Student: The target is the Transposase IS110-like N-terminal domain-containing protein from Bacillales.

Target sequence: MNPVVGLDVAKGESQVQGFLDKKTPFKRSFKILHTVEGFEQLLQFLKSIEETTNTKPVLIMESTGHYHSPVMQFLDNSNYIYIVINPLIVDLQ

Starting minibinder: MSEREKRRRFFLLILQIATFIIEALDRIQATDDEGVHRRAEREFLRRVLRAVARQPGIRIPREFDIWANGNGRIYYVILLVNRERGEAEVIIN

In silico complex, binder last:
Amino acid sequence: MNPVVGLDVAKGESQVQGFLDKKTPFKRSFKILHTVEGFEQLLQFLKSIEETTNTKPVLIMESTGHYHSPVMQFLDNSNYIYIVINPLIVDLQ
Amino acid sequence: MSEREKRRRFFLLILQIATFIIEALDRIQATDDEGVHRRAEREFLRRVLRAVARQPGIRIPREFDIWANGNGRIYYVILLVNRERGEAEVIIN
Repeated sequence: MNPVVGLDVAKGESQVQGFLDKKTPFKRSFKILHTVEGFEQLLQFLKSIEETTNTKPVLIMESTGHYHSPVMQFLDNSNYIYIVINPLIVDLQ
Repeated sequence: MSEREKRRRFFLLILQIATFIIEALDRIQATDDEGVHRRAEREFLRRVLRAVARQPGIRIPREFDIWANGNGRIYYVILLVNRERGEAEVIIN
């Protein structure tokens, strides 16, 4: 089972939560800005999970229009696997 | 409940769903046996419905479009949830 990292992506920033398995939090949640420095913090956190588990984490984020695009680009450039979930709210039923 | 708490609970639900789909995809990737695939999908749906039922104070989308990119394969997953009827469907491409 791969460790997972949840990204709650917002405008210009993301909240980060790591899990070593389905129910075990890894360290405290923290925030990054969508800057070079912020993404470097995220990378170091991902590497620490990798060192602890010998497994690359999978990143999970919600699609939020345009705000997740810089995060996806960073993850593509860093060769991490990610899952994007787009929840669709329909009030017509 | 506050809007901040609603968002936090929804984000945790998103993480749970992503964890469940990762486990289902792992089982599906392991074999060409369609019986195993159908059982993996049914277990995924049961876990989703249980997780949704535990979040009565938040609004649940009727559809989640899930894009998973890993291990050299791309999966597009459509998850449909009807909490009122206790029903869910999944299509994995």

Tutor: All the structures and binding outcomes here are computed predictions, with nothing measured in a laboratory.

Student: The first round is Phe11Val, in the binder's first helix. What happens?

Tutor: By the model, the design is about as likely to bind as before. Phe11 lies against target Gly6, whereas valine finds no lasting partner. The binder shifts and loses a backbone hydrogen bond to target Val84, at no evident cost. Phe11 stays.

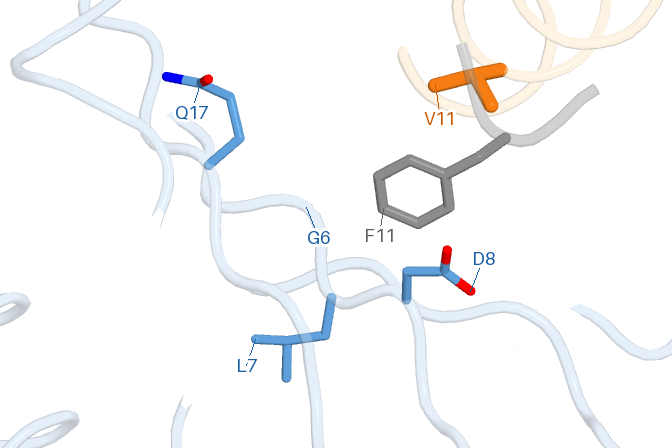
Phe11Val near target Gly6, Leu7 and Asp8, with the old side chain gray, the new one orange and target residues blue. Only one of the repeated predictions is pictured each time, with dashes for its possible hydrogen bonds; the text follows the consensus of the predictions, so the two can differ.

Student: What about Ala18Gly, further along that helix?

Tutor: Predicted binding becomes far more likely, making this the best design so far. Alanine rests on target Ile60, while glycine only grazes Ile60, Ile83 and Ile85. Binder Ile17 now reaches target Ile85, and binder Asp65 meets target Leu88. Removing the methyl group may let the helix settle against this hydrophobic patch.

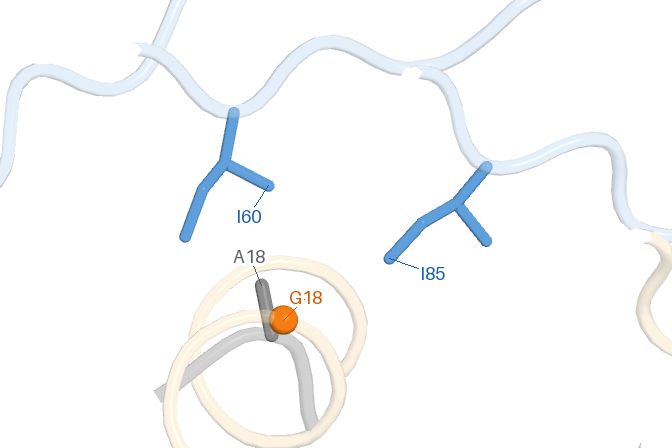
Ala18Gly beside target Ile60 and Ile85.

Student: And Gly18Phe at the same spot?

Tutor: The model rates it less likely to bind, so glycine stays. The ring reaches target Ile81 and Ile83, but the binder moves. Despite some new contacts, its Phe10 leaves target Pro87 and its Leu15 leaves target Phe19 and Ile60. The ring seems to fit only by displacing the helix.

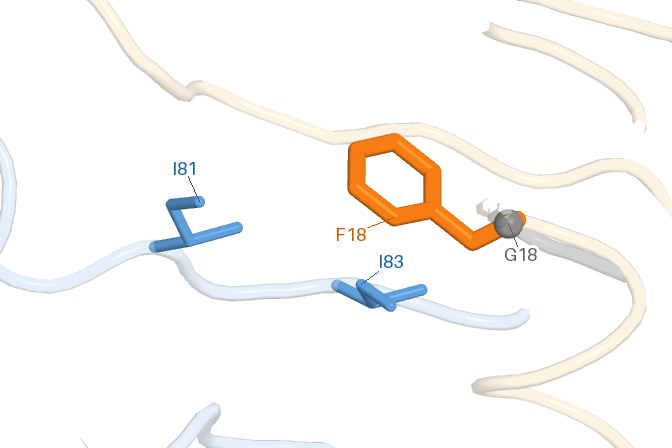
Gly18Phe near target Ile81 and Ile83, with the old binder laid onto the new pose.

Student: How does Ile14Trp, a helical turn earlier, fare?

Tutor: It is far less likely to bind, by the model, and is dropped. Tryptophan keeps isoleucine's contacts with target Glu62 and Ile85, adds Pro87 and hydrogen-bonds to Glu62. Those gains don't explain the result, though the bulk may be hard to accommodate.

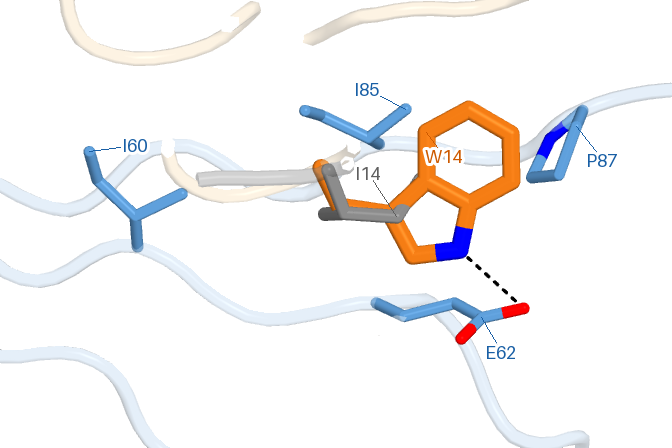
Ile14Trp among target Ile60, Glu62, Ile85 and Pro87.

Student: What does Ile66Trp do in the binder's first strand?

Tutor: It makes modelled binding far less likely, so Ile66 remains. Either side chain touches target Ile85, but with tryptophan the binder shifts, separating its Phe64 from target Ile85 and its Asp65 from target Leu88. This strand pairs with a target strand through backbone hydrogen bonds, and a large ring may disturb the packing alongside.

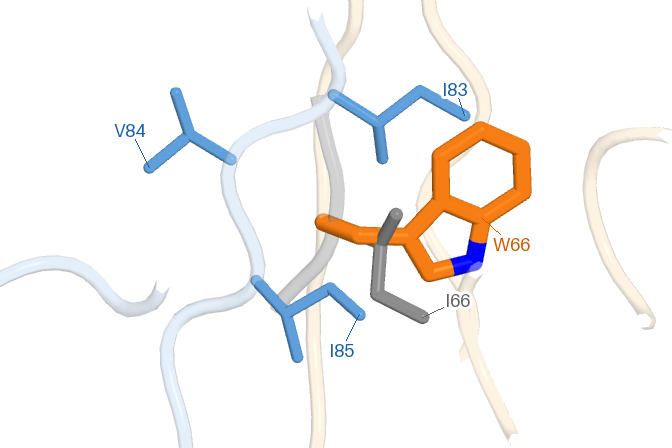
Ile66Trp opposite target Ile83, Val84 and Ile85.

Student: Back in the helix, what comes of Leu15Val?

Tutor: This variant is predicted to be more likely to bind and becomes the best design so far. Leucine touches target Gly6, Phe19 and Ile60. Valine keeps only Phe19, which binder Leu12 now meets too. A shorter hydrophobic side chain may seat the helix more comfortably.

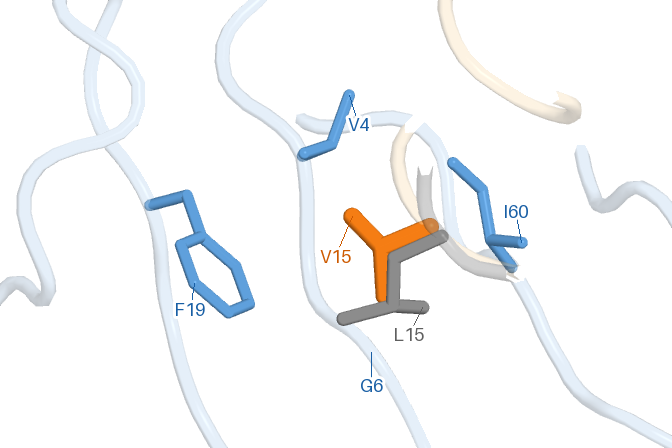
Leu15Val with target Val4, Gly6, Phe19 and Ile60.

Student: And Glu63Thr, at the start of the strand?

Tutor: The computed chance of binding is essentially unchanged, and Glu63 is retained. Both residues lean on target Leu88 and form a backbone hydrogen bond with it, which needs no particular side chain.

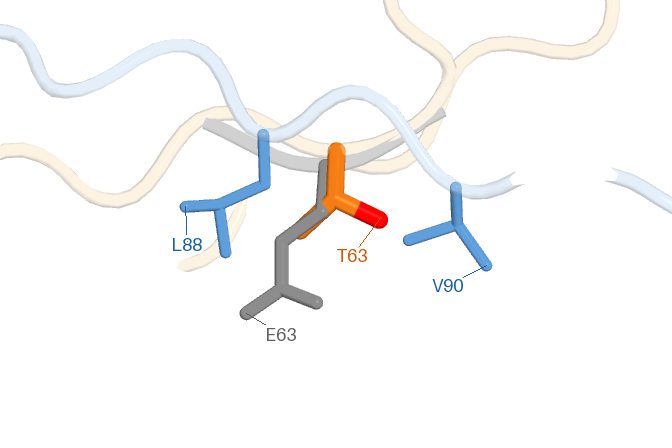
Glu63Thr beside target Leu88 and Val90.

Student: This round spans helix and strand: Phe10Trp + Gln16Asp + Trp67Ile + Asn69Lys. What follows?

Tutor: Binding is far less likely in the model, and none of these edits is kept. Beforehand, binder Phe10 touches target Pro87, while binder Gln16 has no steady partner. Binder Trp67 covers target Met72, Tyr82 and Val84, and binder Asn69 hydrogen-bonds to Tyr82. The variant cannot be placed reliably on the target, and no single edit can be blamed.

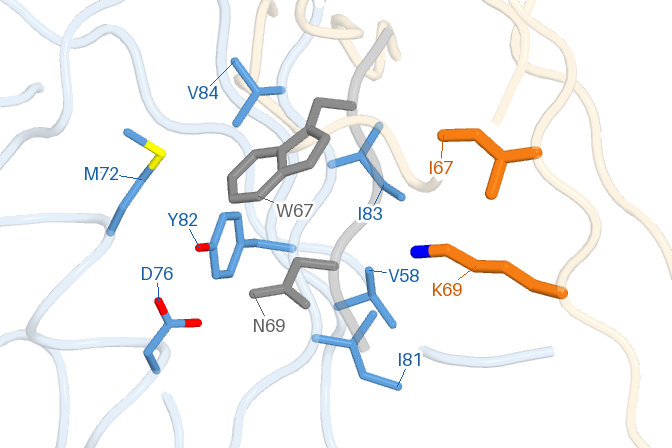
Trp67Ile + Asn69Lys laid onto the earlier design's pose, near target Met72, Asp76, Tyr82 and Val84.

Student: What if the helix gains a charge through Leu12Arg?

Tutor: The model finds it neither more nor less likely to bind, so Leu12 stays. Arginine lies against target Phe19 as leucine does, perhaps using its hydrocarbon stem. Binder Trp67 stops packing against target Val84, without an apparent penalty.

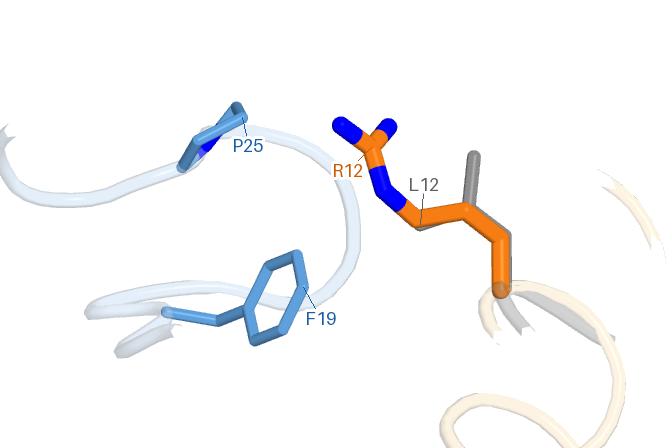
Leu12Arg near target Phe19 and Pro25.

Student: How about Gly18Tyr?

Tutor: That design is far less likely to bind, by the model, and is set aside. Glycine just skims target Ile60 and Ile85, and with tyrosine no trustworthy arrangement of the complex emerges. Crowding against those isoleucines is a plausible cause.

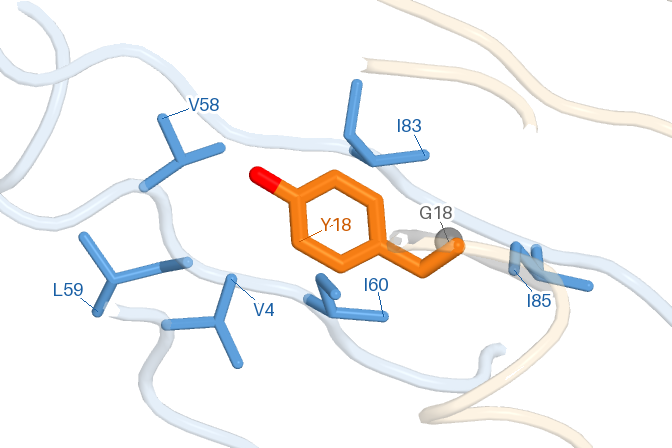
Gly18Tyr laid onto the earlier design's pose, near target Val58, Ile60, Ile83 and Ile85.

Student: What about Phe11Glu + Leu12Phe in the helix, together with Phe64Ile + Ile66Leu in the strand?

Tutor: Together they make predicted binding far less likely, and all are discarded. The original residues cover much of the site: Phe11 meets target Gly6, Leu7, Asp8 and Gln17, Leu12 meets target Phe19, and Phe64 and Ile66 share target Ile85. Burying glutamate's charge could be costly, but the variant's placement is uncertain and the edits can't be separated.

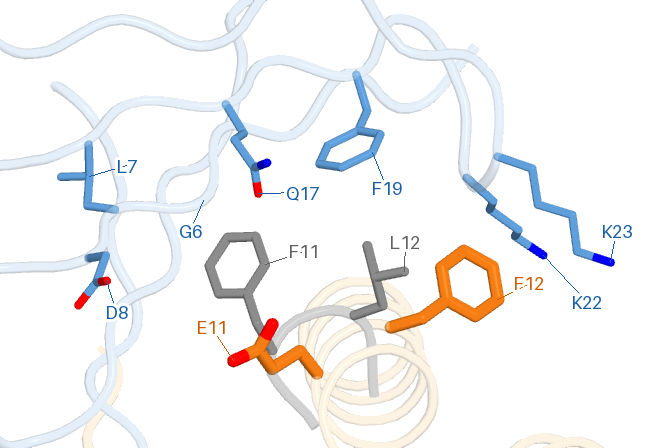
Phe11Glu + Leu12Phe near target Gly6, Asp8, Gln17 and Phe19.

Student: What does Gly18Ser do?

Tutor: By the model it leaves the design far less likely to bind, so glycine stays. Serine presses on target Ile60, while binder Ile17 loses target Ile85 and binder Trp67 loses target Met72 and Tyr82. Any side chain here may interfere with the helix's fit. Size alone doesn't explain the ranking, since phenylalanine costs less in its round. A hydroxyl among isoleucines may carry an extra penalty.

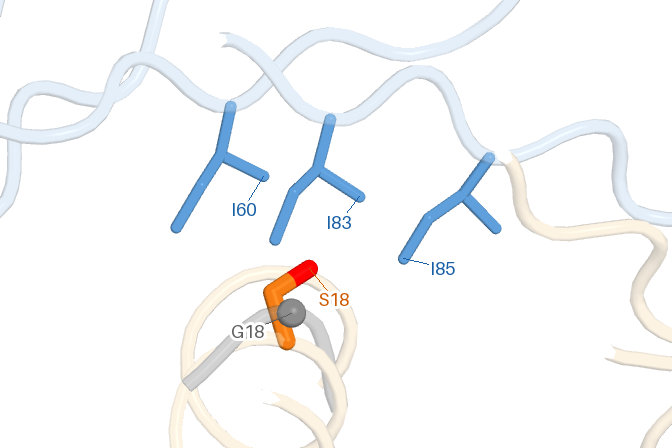
Gly18Ser facing target Ile60, Ile83 and Ile85.

Student: And Ile66Tyr in the strand?

Tutor: Modelled binding is less likely, and isoleucine is kept. Ile66 sits against target Ile85, whereas tyrosine holds no stable contact. Taken with tryptophan, this suggests that a compact aliphatic side chain suits the position better than a large ring.

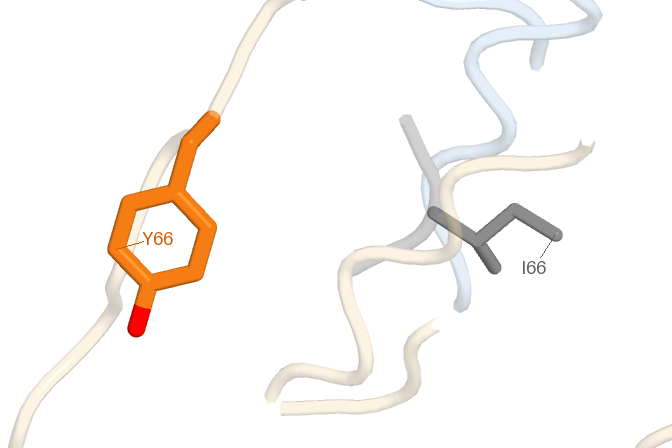
Ile66Tyr with the old binder laid onto the new pose and no target residue close enough to draw.

Student: What happens with Glu23Phe, toward the far end of the helix?

Tutor: The design is more likely to bind, by the model, and is now the best design so far. Glutamate touches target Met1, while phenylalanine rests on target Asn2. An uncharged ring may suit this end of the target better, but the contacts give no clear explanation, since some packing against target Met72 and Tyr82 is lost.

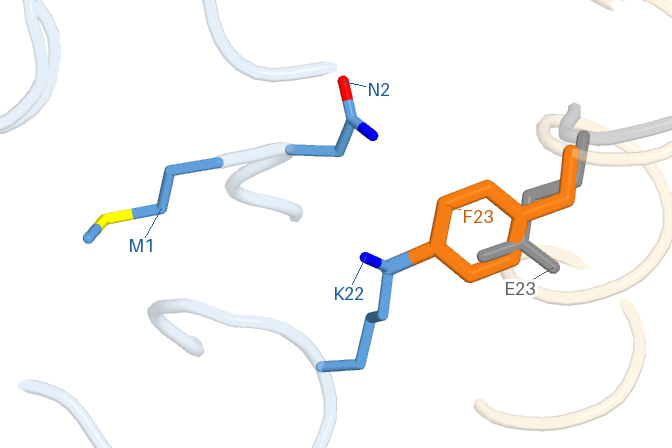
Glu23Phe near target Met1, Asn2 and Lys22.

Student: How does Ile14Val + Ile21Leu + Ile22Tyr + Trp67Ile fare?

Tutor: The model makes it more likely to bind, and the whole set is carried forward. On the helix, Val14 keeps target Ile85 and adds Glu62, Leu21 keeps target Ile83, and Tyr22 keeps target Val58 while trading Ile83 for Ile81. On the strand, Ile67 gives up tryptophan's packing against target Tyr82 and Val84 but preserves the backbone bond to Val84. Binder Asn69 gains a hydrogen bond to target Asp76. The hydrophobic surfaces may fit together better, though no edit can take the credit alone.

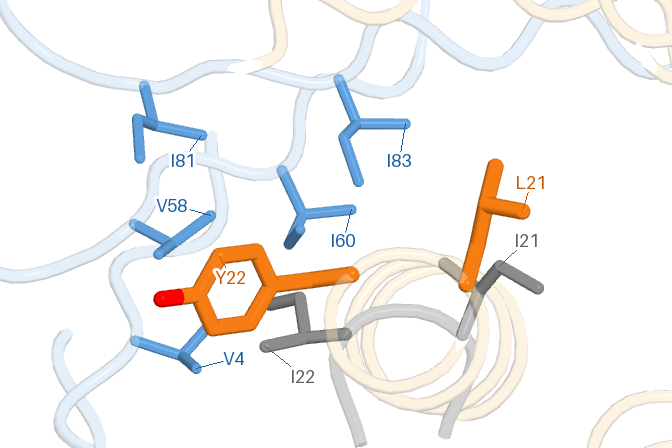
Ile22Tyr + Ile21Leu near target Val58, Ile60, Ile81 and Ile83.

Student: And Phe10Val, early in the helix?

Tutor: Binding is predicted to be about equally likely, so Phe10 stays. Its ring lies on target Glu62 and Pro87, while valine merely brushes Glu62, Leu88 and Val90. Binder Glu63 loses its hold on target Leu88, but binder Leu13 reaches that residue and binder Phe11 gains target Gln17 and Phe19, which may compensate.

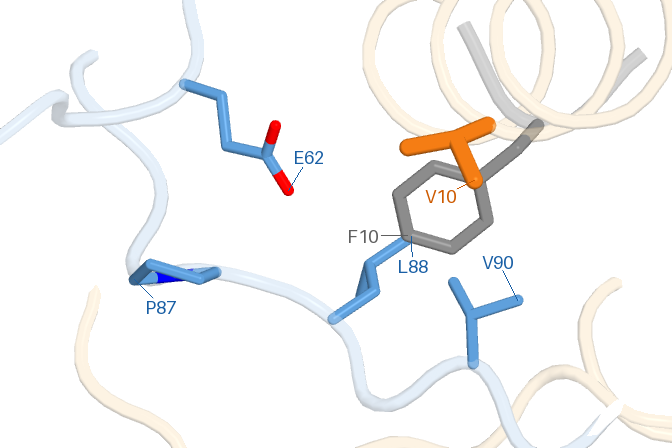
Phe10Val beside target Glu62, Pro87, Leu88 and Val90.

Student: Which design is best overall?

Tutor: The one carrying Ile14Val + Leu15Val + Ala18Gly + Ile21Leu + Ile22Tyr + Glu23Phe + Trp67Ile. By the model, it is far more likely to bind than the starting design.

Its sequence: MSEREKRRRFFLLVVQIGTFLYFALDRIQATDDEGVHRRAEREFLRRVLRAVARQPGIRIPREFDIIANGNGRIYYVILLVNRERGEAEVIIN

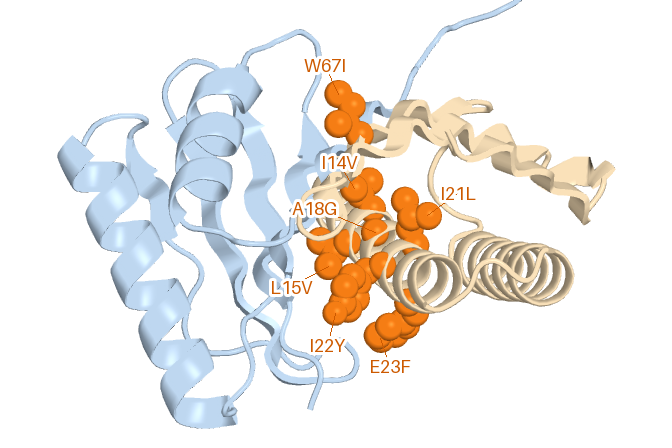
The whole final complex, with the target pale blue, the binder pale orange and side chains that differ from the start as orange spheres.

Student: So what does this target want from a binder?

Tutor: The predictions favor a paired strand beside a close-fitting hydrophobic helix. Binder positions 63, 65, 67 and 69 make backbone hydrogen bonds to target Leu88, Asn86, Val84 and Tyr82, respectively. Binder Phe64 and Ile66 cover target Ile85, and binder Asn69 offers a polar partner to target Asp76.

On the helix, they favor glycine at 18, valine at 15 and phenylalanine at 23. Val14, Leu21 and Tyr22, which cover target Ile85, Ile83 and Val58, are favored as a group with Ile67. Binder positions 10, 11, 12 and 63 each tolerate the substitution tried alone there.

The predictions argue against a side chain at 18, tryptophan at 14 and large aromatics at 66. At these central positions, leaving the helix and strand room to settle seems to matter more than adding contacts.